Designing a minibinder against a DUF1805 domain-containing protein

The target was a DUF1805 domain-containing protein.

Target sequence: MMQIDSIEIGGKVYQFFKSDLGNAPLLFIKGSKGYAMCGYLNMETSNKVGDIAVRVMGVKTLDDMLSAKVVEASQEAQKVGINPGDVLRNVIDKL

Starting binder sequence: GVYEAEVFDFRGFEVLKAYIDADDLESLKGKTVTLRDEDSGEIKTFEVDNVIKEPEDKYSTVYVINMVNEDGGPAALLVVKDDNDD

Structure prediction before any mutation:
């Protein structure tokens, strides 16, 4: 089952994607400058293409994802001030 | 085998439905795949970076095929394979 929503966080609009894969869904949030992705997706690809990208893990819902700590941040994400250990909700305005 | 698949384009935030014919989904690593968007008929080409294989449940496996669009954008091909479908 796929879910695509527009969500508003801190006055900015983001696009949320969820695909049910069984035990753990694939989750993705797209902002105007970058994106947040779940543990299924590959940070190496995001670094290769020069994207502002962050990866979170152990998440099943949008609220889980926003409350999760960034486990990896791409080189470009680090340049805009996003670092591993940051809580996604607190830095999502930089995506 | 032929699998129903979904391609998620990260930058465009777009999902397309496609079919992929592969004897071994993990063997796609390092290869180029060409997929037809079932809705528009458009042909899109991707280079496969890696394949992540995860148990979905007792009877199925999830394949997440991380790839790069010909235009240089990241994408993922999502396949749920029934473990009994050989």
């Amino acid at each position: 089952m796929m879910q695509i929503d527009s969500i508003e966080i801190g006055g900015k609009v983001y696009q949320f994607f969820k695909s049910d894969l069984g035990n753990a869904p694939l989750l993705f949030i797209k902002g105007s400058k970058g994106y947040a992705m779940c543990g299924y997706l590959n940070m190496e690809t995001s670094n290769k293409v020069g994207d502002i990208a962050v990866r979170v893990m152990g998440v099943k819902t949008l609220d889980d994802m926003l409350s999760a700590k960034v486990v990896e941040a791409s080189q470009e994400a680090q340049k805009v001030g996003i670092n591993p250990g940051d809580v996604l909700r607190n830095v999502i305005d930089k995506l | 085998g032929v699998y129903e698949a979904e391609v998620f384009d990260f930058r465009g935030f777009e999902v397309l439905k496609a079919y992929i014919d592969a004897d071994d989904l993990e063997s796609l690593k390092g290869k180029t795949v060409t997929l037809r968007d079932e809705d528009s008929g458009e042909i899109k080409t991707f280079e496969v970076d890696n394949v992540i294989k995860e148990p979905e449940d007792k009877y199925s496996t999830v394949y997440v095929i991380n790839m790069v669009n010909e235009d240089g954008g990241p994408a993922a091909l999502l396949v749920v394979k029934d473990d009994n479908d050989d």

All structures and effects on binding came from computed models of the complex, and none was measured.

The first candidate, F8L+E56D, was predicted to boost binding and became the running best. On the binder's first strand, leucine kept the contacts that phenylalanine had made with target F17 and F28, while the shorter D56 slipped away from target G22. Binder R11, V15 and L78 gained packing against target D51, I4 and F17, respectively. A smaller residue at position 8 may have let its neighbors settle closer, although the paired changes left the cause open.

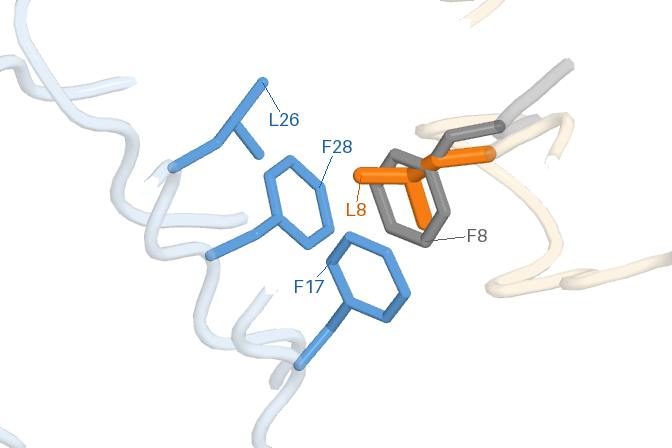
F8L near target F17, L26 and F28, with the old side chain in gray, the new one in orange and target residues in blue. Here and below, any dashes link polar atoms that lie close in one sampled model; only those that persist from model to model count as bonds in the text.

With V62W, predicted affinity fell sharply. The binder's valine, on strand 5, had rested against target L21, and the variant could not be placed reliably on the target. The much larger indole ring probably did not fit.

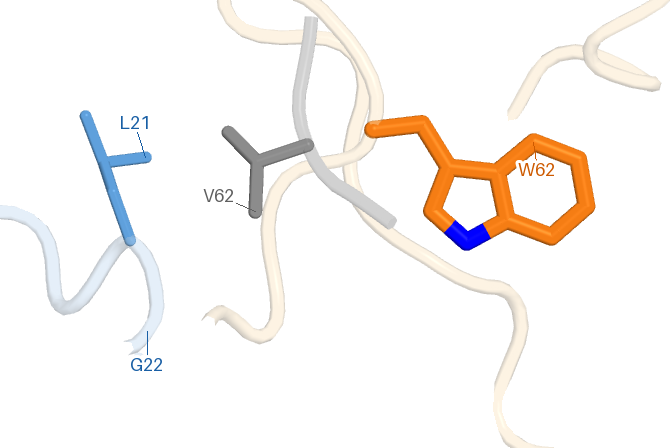
V62W overlaid on the earlier design's pose, beside target L21 and G22.

G12K was computed to be favorable and was carried forward. Neither residue at this binder loop position made a lasting contact with the target, so the contacts did not explain the gain.

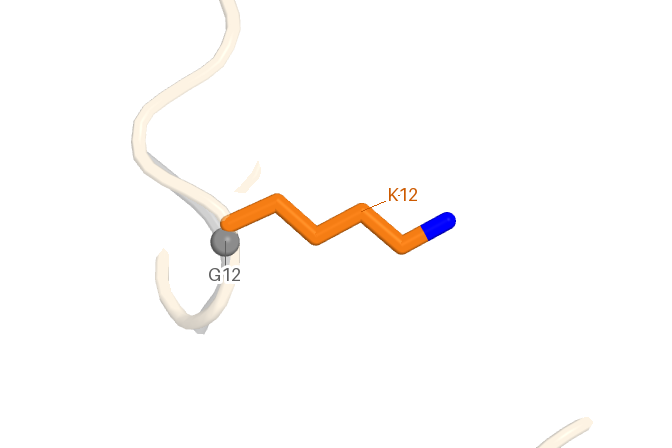
G12K, with no target residue near enough to be drawn.

N50Q+I52W+N66T was predicted to destabilize the complex and was set aside. The new tryptophan stayed against target Y40 and formed a hydrogen bond to its backbone. However, threonine lost the hydrogen bonds from binder N66 to the backbone of target Y40 and N42, and glutamine lost a glancing contact with N42. The salt bridge from binder D49 to target K48 also disappeared. These losses may have outweighed the new bond.

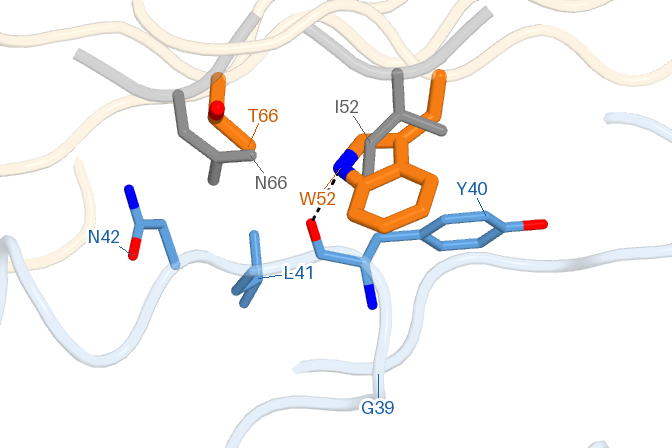
N66T and I52W beside target G39, Y40, L41 and N42.

N50F+L78Q was predicted to be strongly deleterious, and no dependable binding mode emerged. Binder N50 had only grazed target N42, whereas L78, on strand 6, had lain against target F17 and L26. Placing a polar amide among those hydrocarbon side chains was a plausible cost, though it could not be separated from N50F.

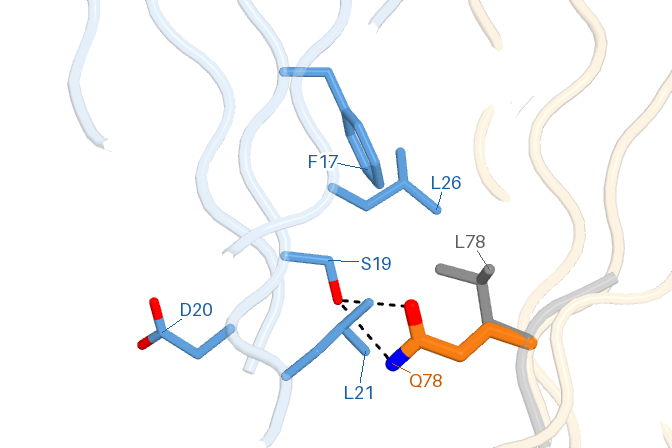
L78Q near target F17, S19, L21 and L26.

Predicted affinity fell with L8F+F10I. Binder F10 had reached from its loop to target F28, Y35 and L41, and the shorter isoleucine no longer met L41. Phenylalanine at position 8 kept the same partners as leucine, but the packing of binder R11 against target D51 and of binder L78 against target F17 was lost. Either substitution could have contributed.

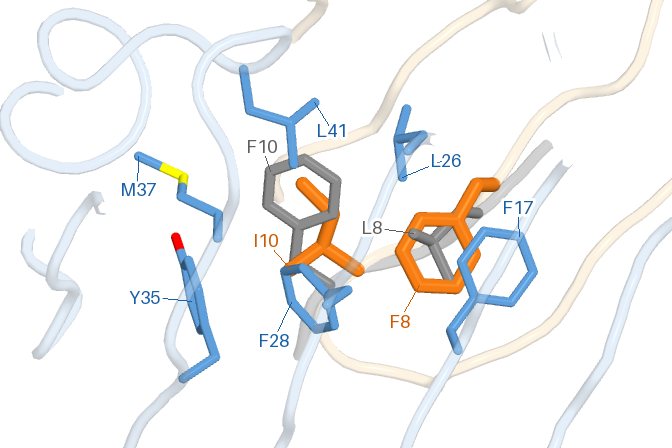
F10I and L8F among target F17, F28, Y35 and L41.

L8R+R11A was computed to be highly unfavorable, leaving the binder without a well-defined position. It put a charge where leucine had met the rings of target F17 and F28. It also removed the loop arginine that formed a salt bridge with target D51 and a hydrogen bond to the backbone of target V49. Both changes were plausible liabilities.

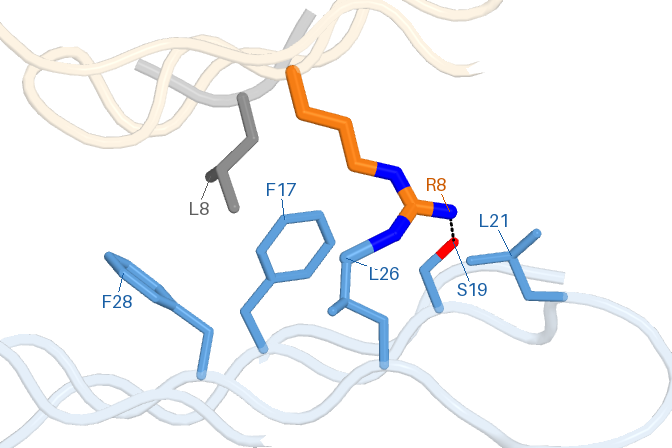
L8R near target F17, L26 and F28.

L8Y was predicted to diminish binding greatly, and the model gave no trustworthy arrangement of the two proteins. Both leucine and phenylalanine had been accommodated against target F17 and F28, so an aromatic ring alone was unlikely to be the problem. More likely, the tyrosine hydroxyl lacked room or a hydrogen-bonding partner in this nonpolar patch.

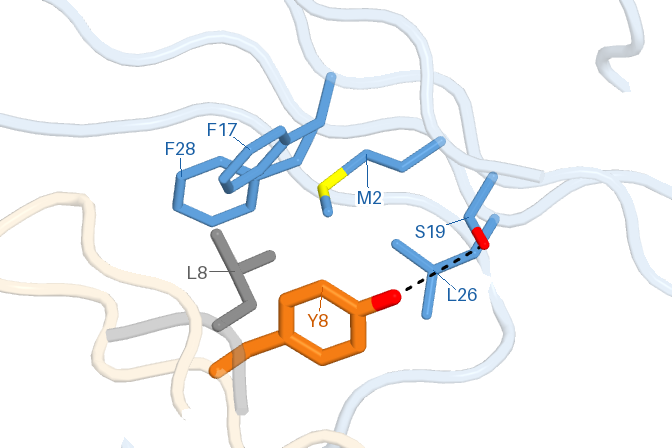
L8Y beside target F17, S19, L26 and F28.

D56Y was predicted to be neutral, so the running best stayed as it was. Aspartate, on binder strand 4, had only brushed target L21 and G22. Tyrosine made firmer contact with L21, but this brought no clear benefit.

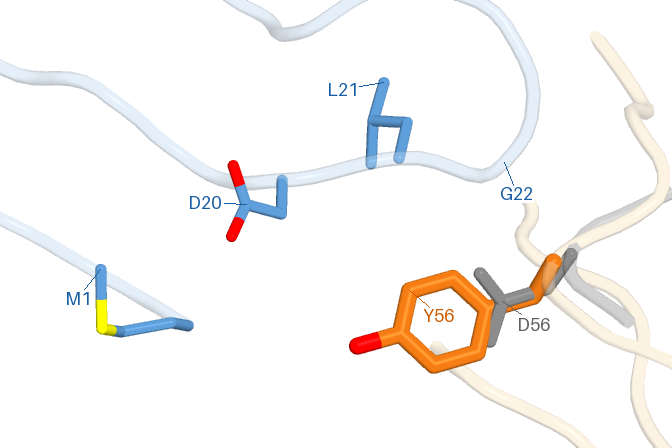
D56Y near target D20, L21 and G22.

For F10Y+F13R, predicted affinity fell steeply, and the bound arrangement became uncertain. Binder F13, on strand 2, had nestled among target I4, Q15, F16, F17, F28 and K30. A charged arginine probably suited this largely hydrophobic site poorly, although this candidate alone could not exclude harm from the hydroxyl added at binder position 10.

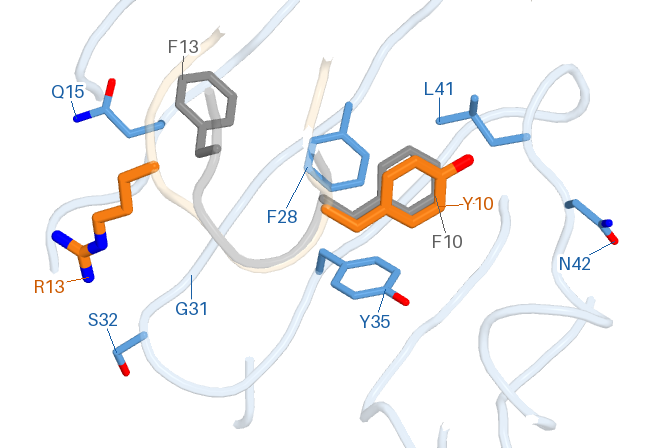
F10Y and F13R with target Q15, F28, Y35 and L41.

K12H+T34E+P74I was predicted to be deleterious. Binder positions 12 and 34 had no persistent target contact before or after. Proline at position 74 had touched target V49, whereas isoleucine met target F28 and Y35. Meanwhile, binder L8 lost target F28, binder F10 lost target Y35, and binder R11 lost its hydrogen bond to target V49. Isoleucine may have displaced useful neighbors, a cost that new contacts elsewhere apparently did not repay.

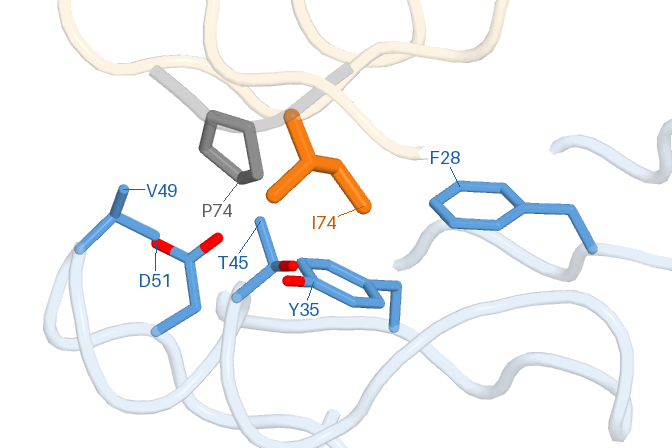
P74I among target F28, Y35, T45 and V49.

E47S left predicted affinity essentially unchanged and was not kept. Neither glutamate nor serine at this position on binder strand 4 engaged the target consistently.

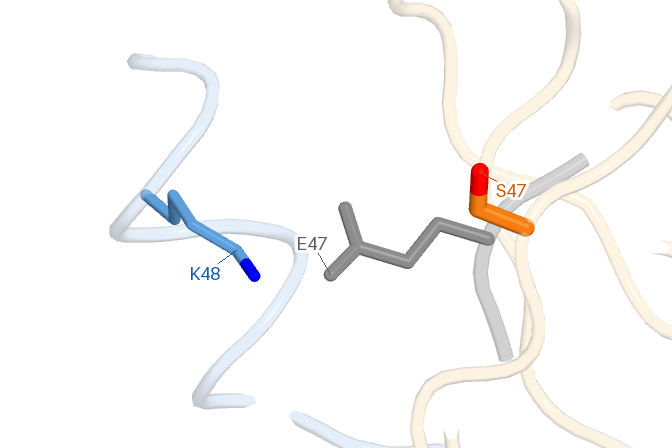
E47S near target K48.

D56E, a return to the starting residue, was computed to be neutral and was not adopted. The longer side chain regained contact with target G22 to no evident effect. This suggested that F8L had supplied the gain in the first candidate.

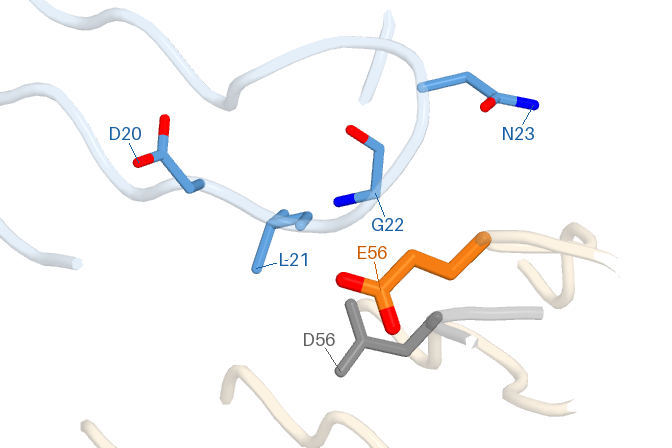
D56E beside target D20, L21, G22 and N23.

E6M+D56Y+V79I was predicted to stabilize the complex and became the running best. On strand 1, methionine kept glutamate's contact with target M2 and also reached target F17, offering a nonpolar side chain to nonpolar partners. Binder Y56 leaned on target L21, binder I79 made no regular target contact, and binder P74 gained target T45. Because D56Y alone had been neutral, the gain probably involved one of the other substitutions or the combination.

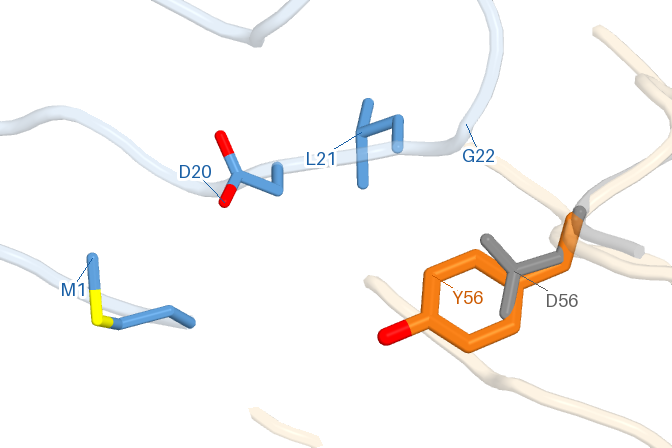
D56Y alongside target M1, D20, L21 and G22.

Predicted affinity rose sharply with D37F+I65V, and both substitutions were carried forward. Neither position, on binder strands 3 and 5, held a contact with the target before or after, and binder M6 even lost its contact with target F17. The contacts therefore did not account for the gain. A change in the binder's own packing was one untested possibility.

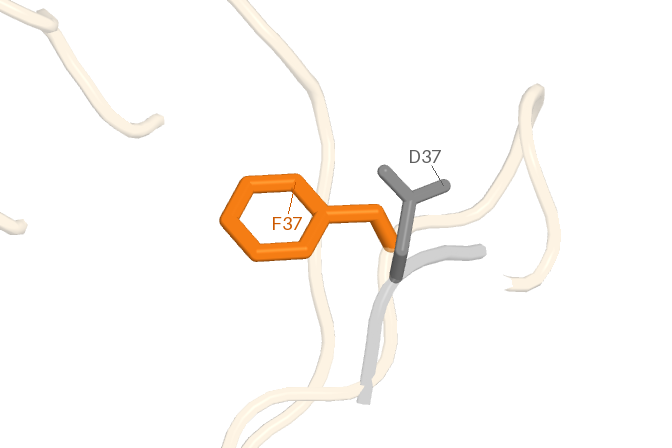
D37F, with no target residue within drawing range.

F10Y was predicted to be neutral, and the running best retained phenylalanine. Tyrosine preserved the contacts with target F28, Y35 and L41, although binder V68 lost touch with target T45. A hydroxyl thus appeared tolerable at position 10, unlike position 8, which pointed to F13R as the likely source of harm in F10Y+F13R.

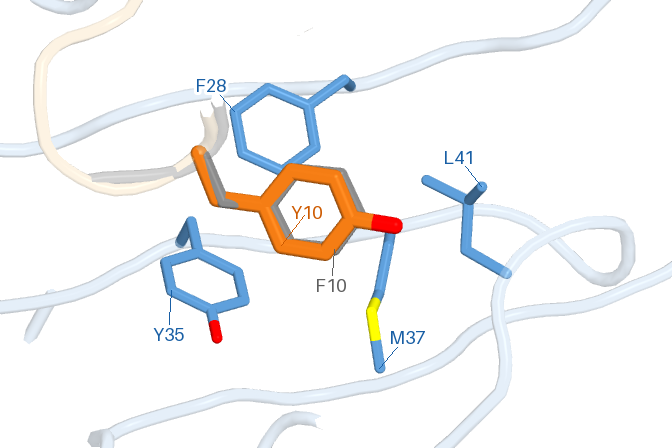
F10Y among target F28, Y35, M37 and L41.

L8F+F10I+K12N was predicted to diminish binding and was dropped. Isoleucine again fell short of target L41, while position 8 kept its partners and position 12 still had none. Binder V15 and V68 lost contact with target I4 and T45, respectively, and binder N66 lost its hydrogen bond to target N42. The result echoed L8F+F10I without separating the effects of those substitutions.

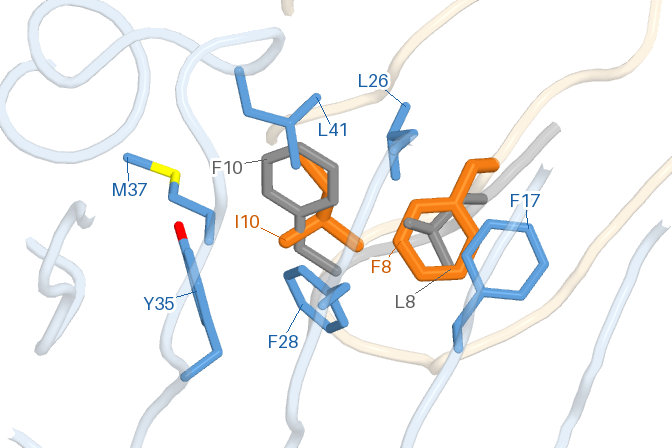
F10I and L8F near target F17, F28, Y35 and L41.

R11V+I52L was predicted to destabilize the complex severely. Leucine maintained the contact with target Y40, but valine only skimmed target K30 and replaced neither arginine's salt bridge to target D51 nor its hydrogen bond to target V49. Binder V68 and L78 also lost contacts. Losing the arginine was the likelier cause, although R11 was never changed alone.

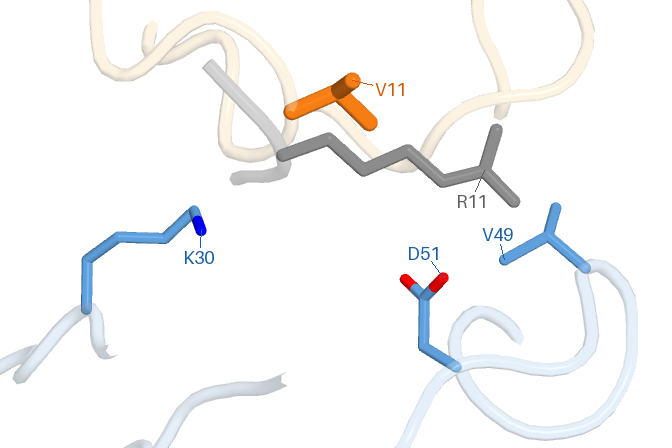
R11V near target K30, V49 and D51.

The best design overall was the one obtained with D37F+I65V. It differed from the start by E6M+F8L+G12K+D37F+E56Y+I65V+V79I, had a confidently modeled interface and was predicted to bind far better.

Final binder sequence: GVYEAMVLDFRKFEVLKAYIDADDLESLKGKTVTLRFEDSGEIKTFEVDNVIKEPYDKYSTVYVVNMVNEDGGPAALLIVKDDNDD

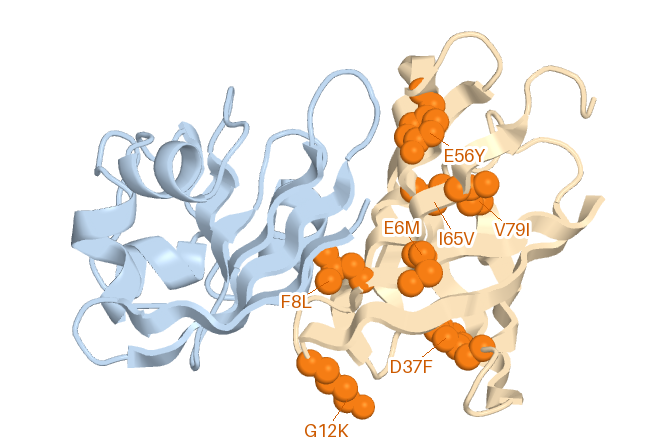
The final complex, with the target in pale blue, the binder in pale orange and side chains that differ from the start as orange spheres.

Taken together, the predictions favored a binder whose strands covered the hydrophobic surface around target F17 and F28 with nonpolar side chains of suitable size. Binder L8, F13, V15 and L78 filled this role, with leucine apparently preferable to phenylalanine at position 8. Position 10 accepted either phenylalanine or tyrosine, both of which reached target L41, while a compact valine suited position 62 against target L21. Around this core, the favored designs kept polar links from binder R11 to target D51 and V49, from binder N66 to the backbone of target Y40 and N42, and from binder D49 to target T45 and K48.

Binder position 56 was permissive, and changes away from the contact surface could still bring large predicted gains. The predictions argued most directly against tyrosine at position 8 and tryptophan at position 62. With less certainty, because the evidence came from combined substitutions, they also disfavored charged or polar residues at positions 8, 13 and 78, isoleucine at positions 10 and 74, and shorter side chains in place of R11 or N66.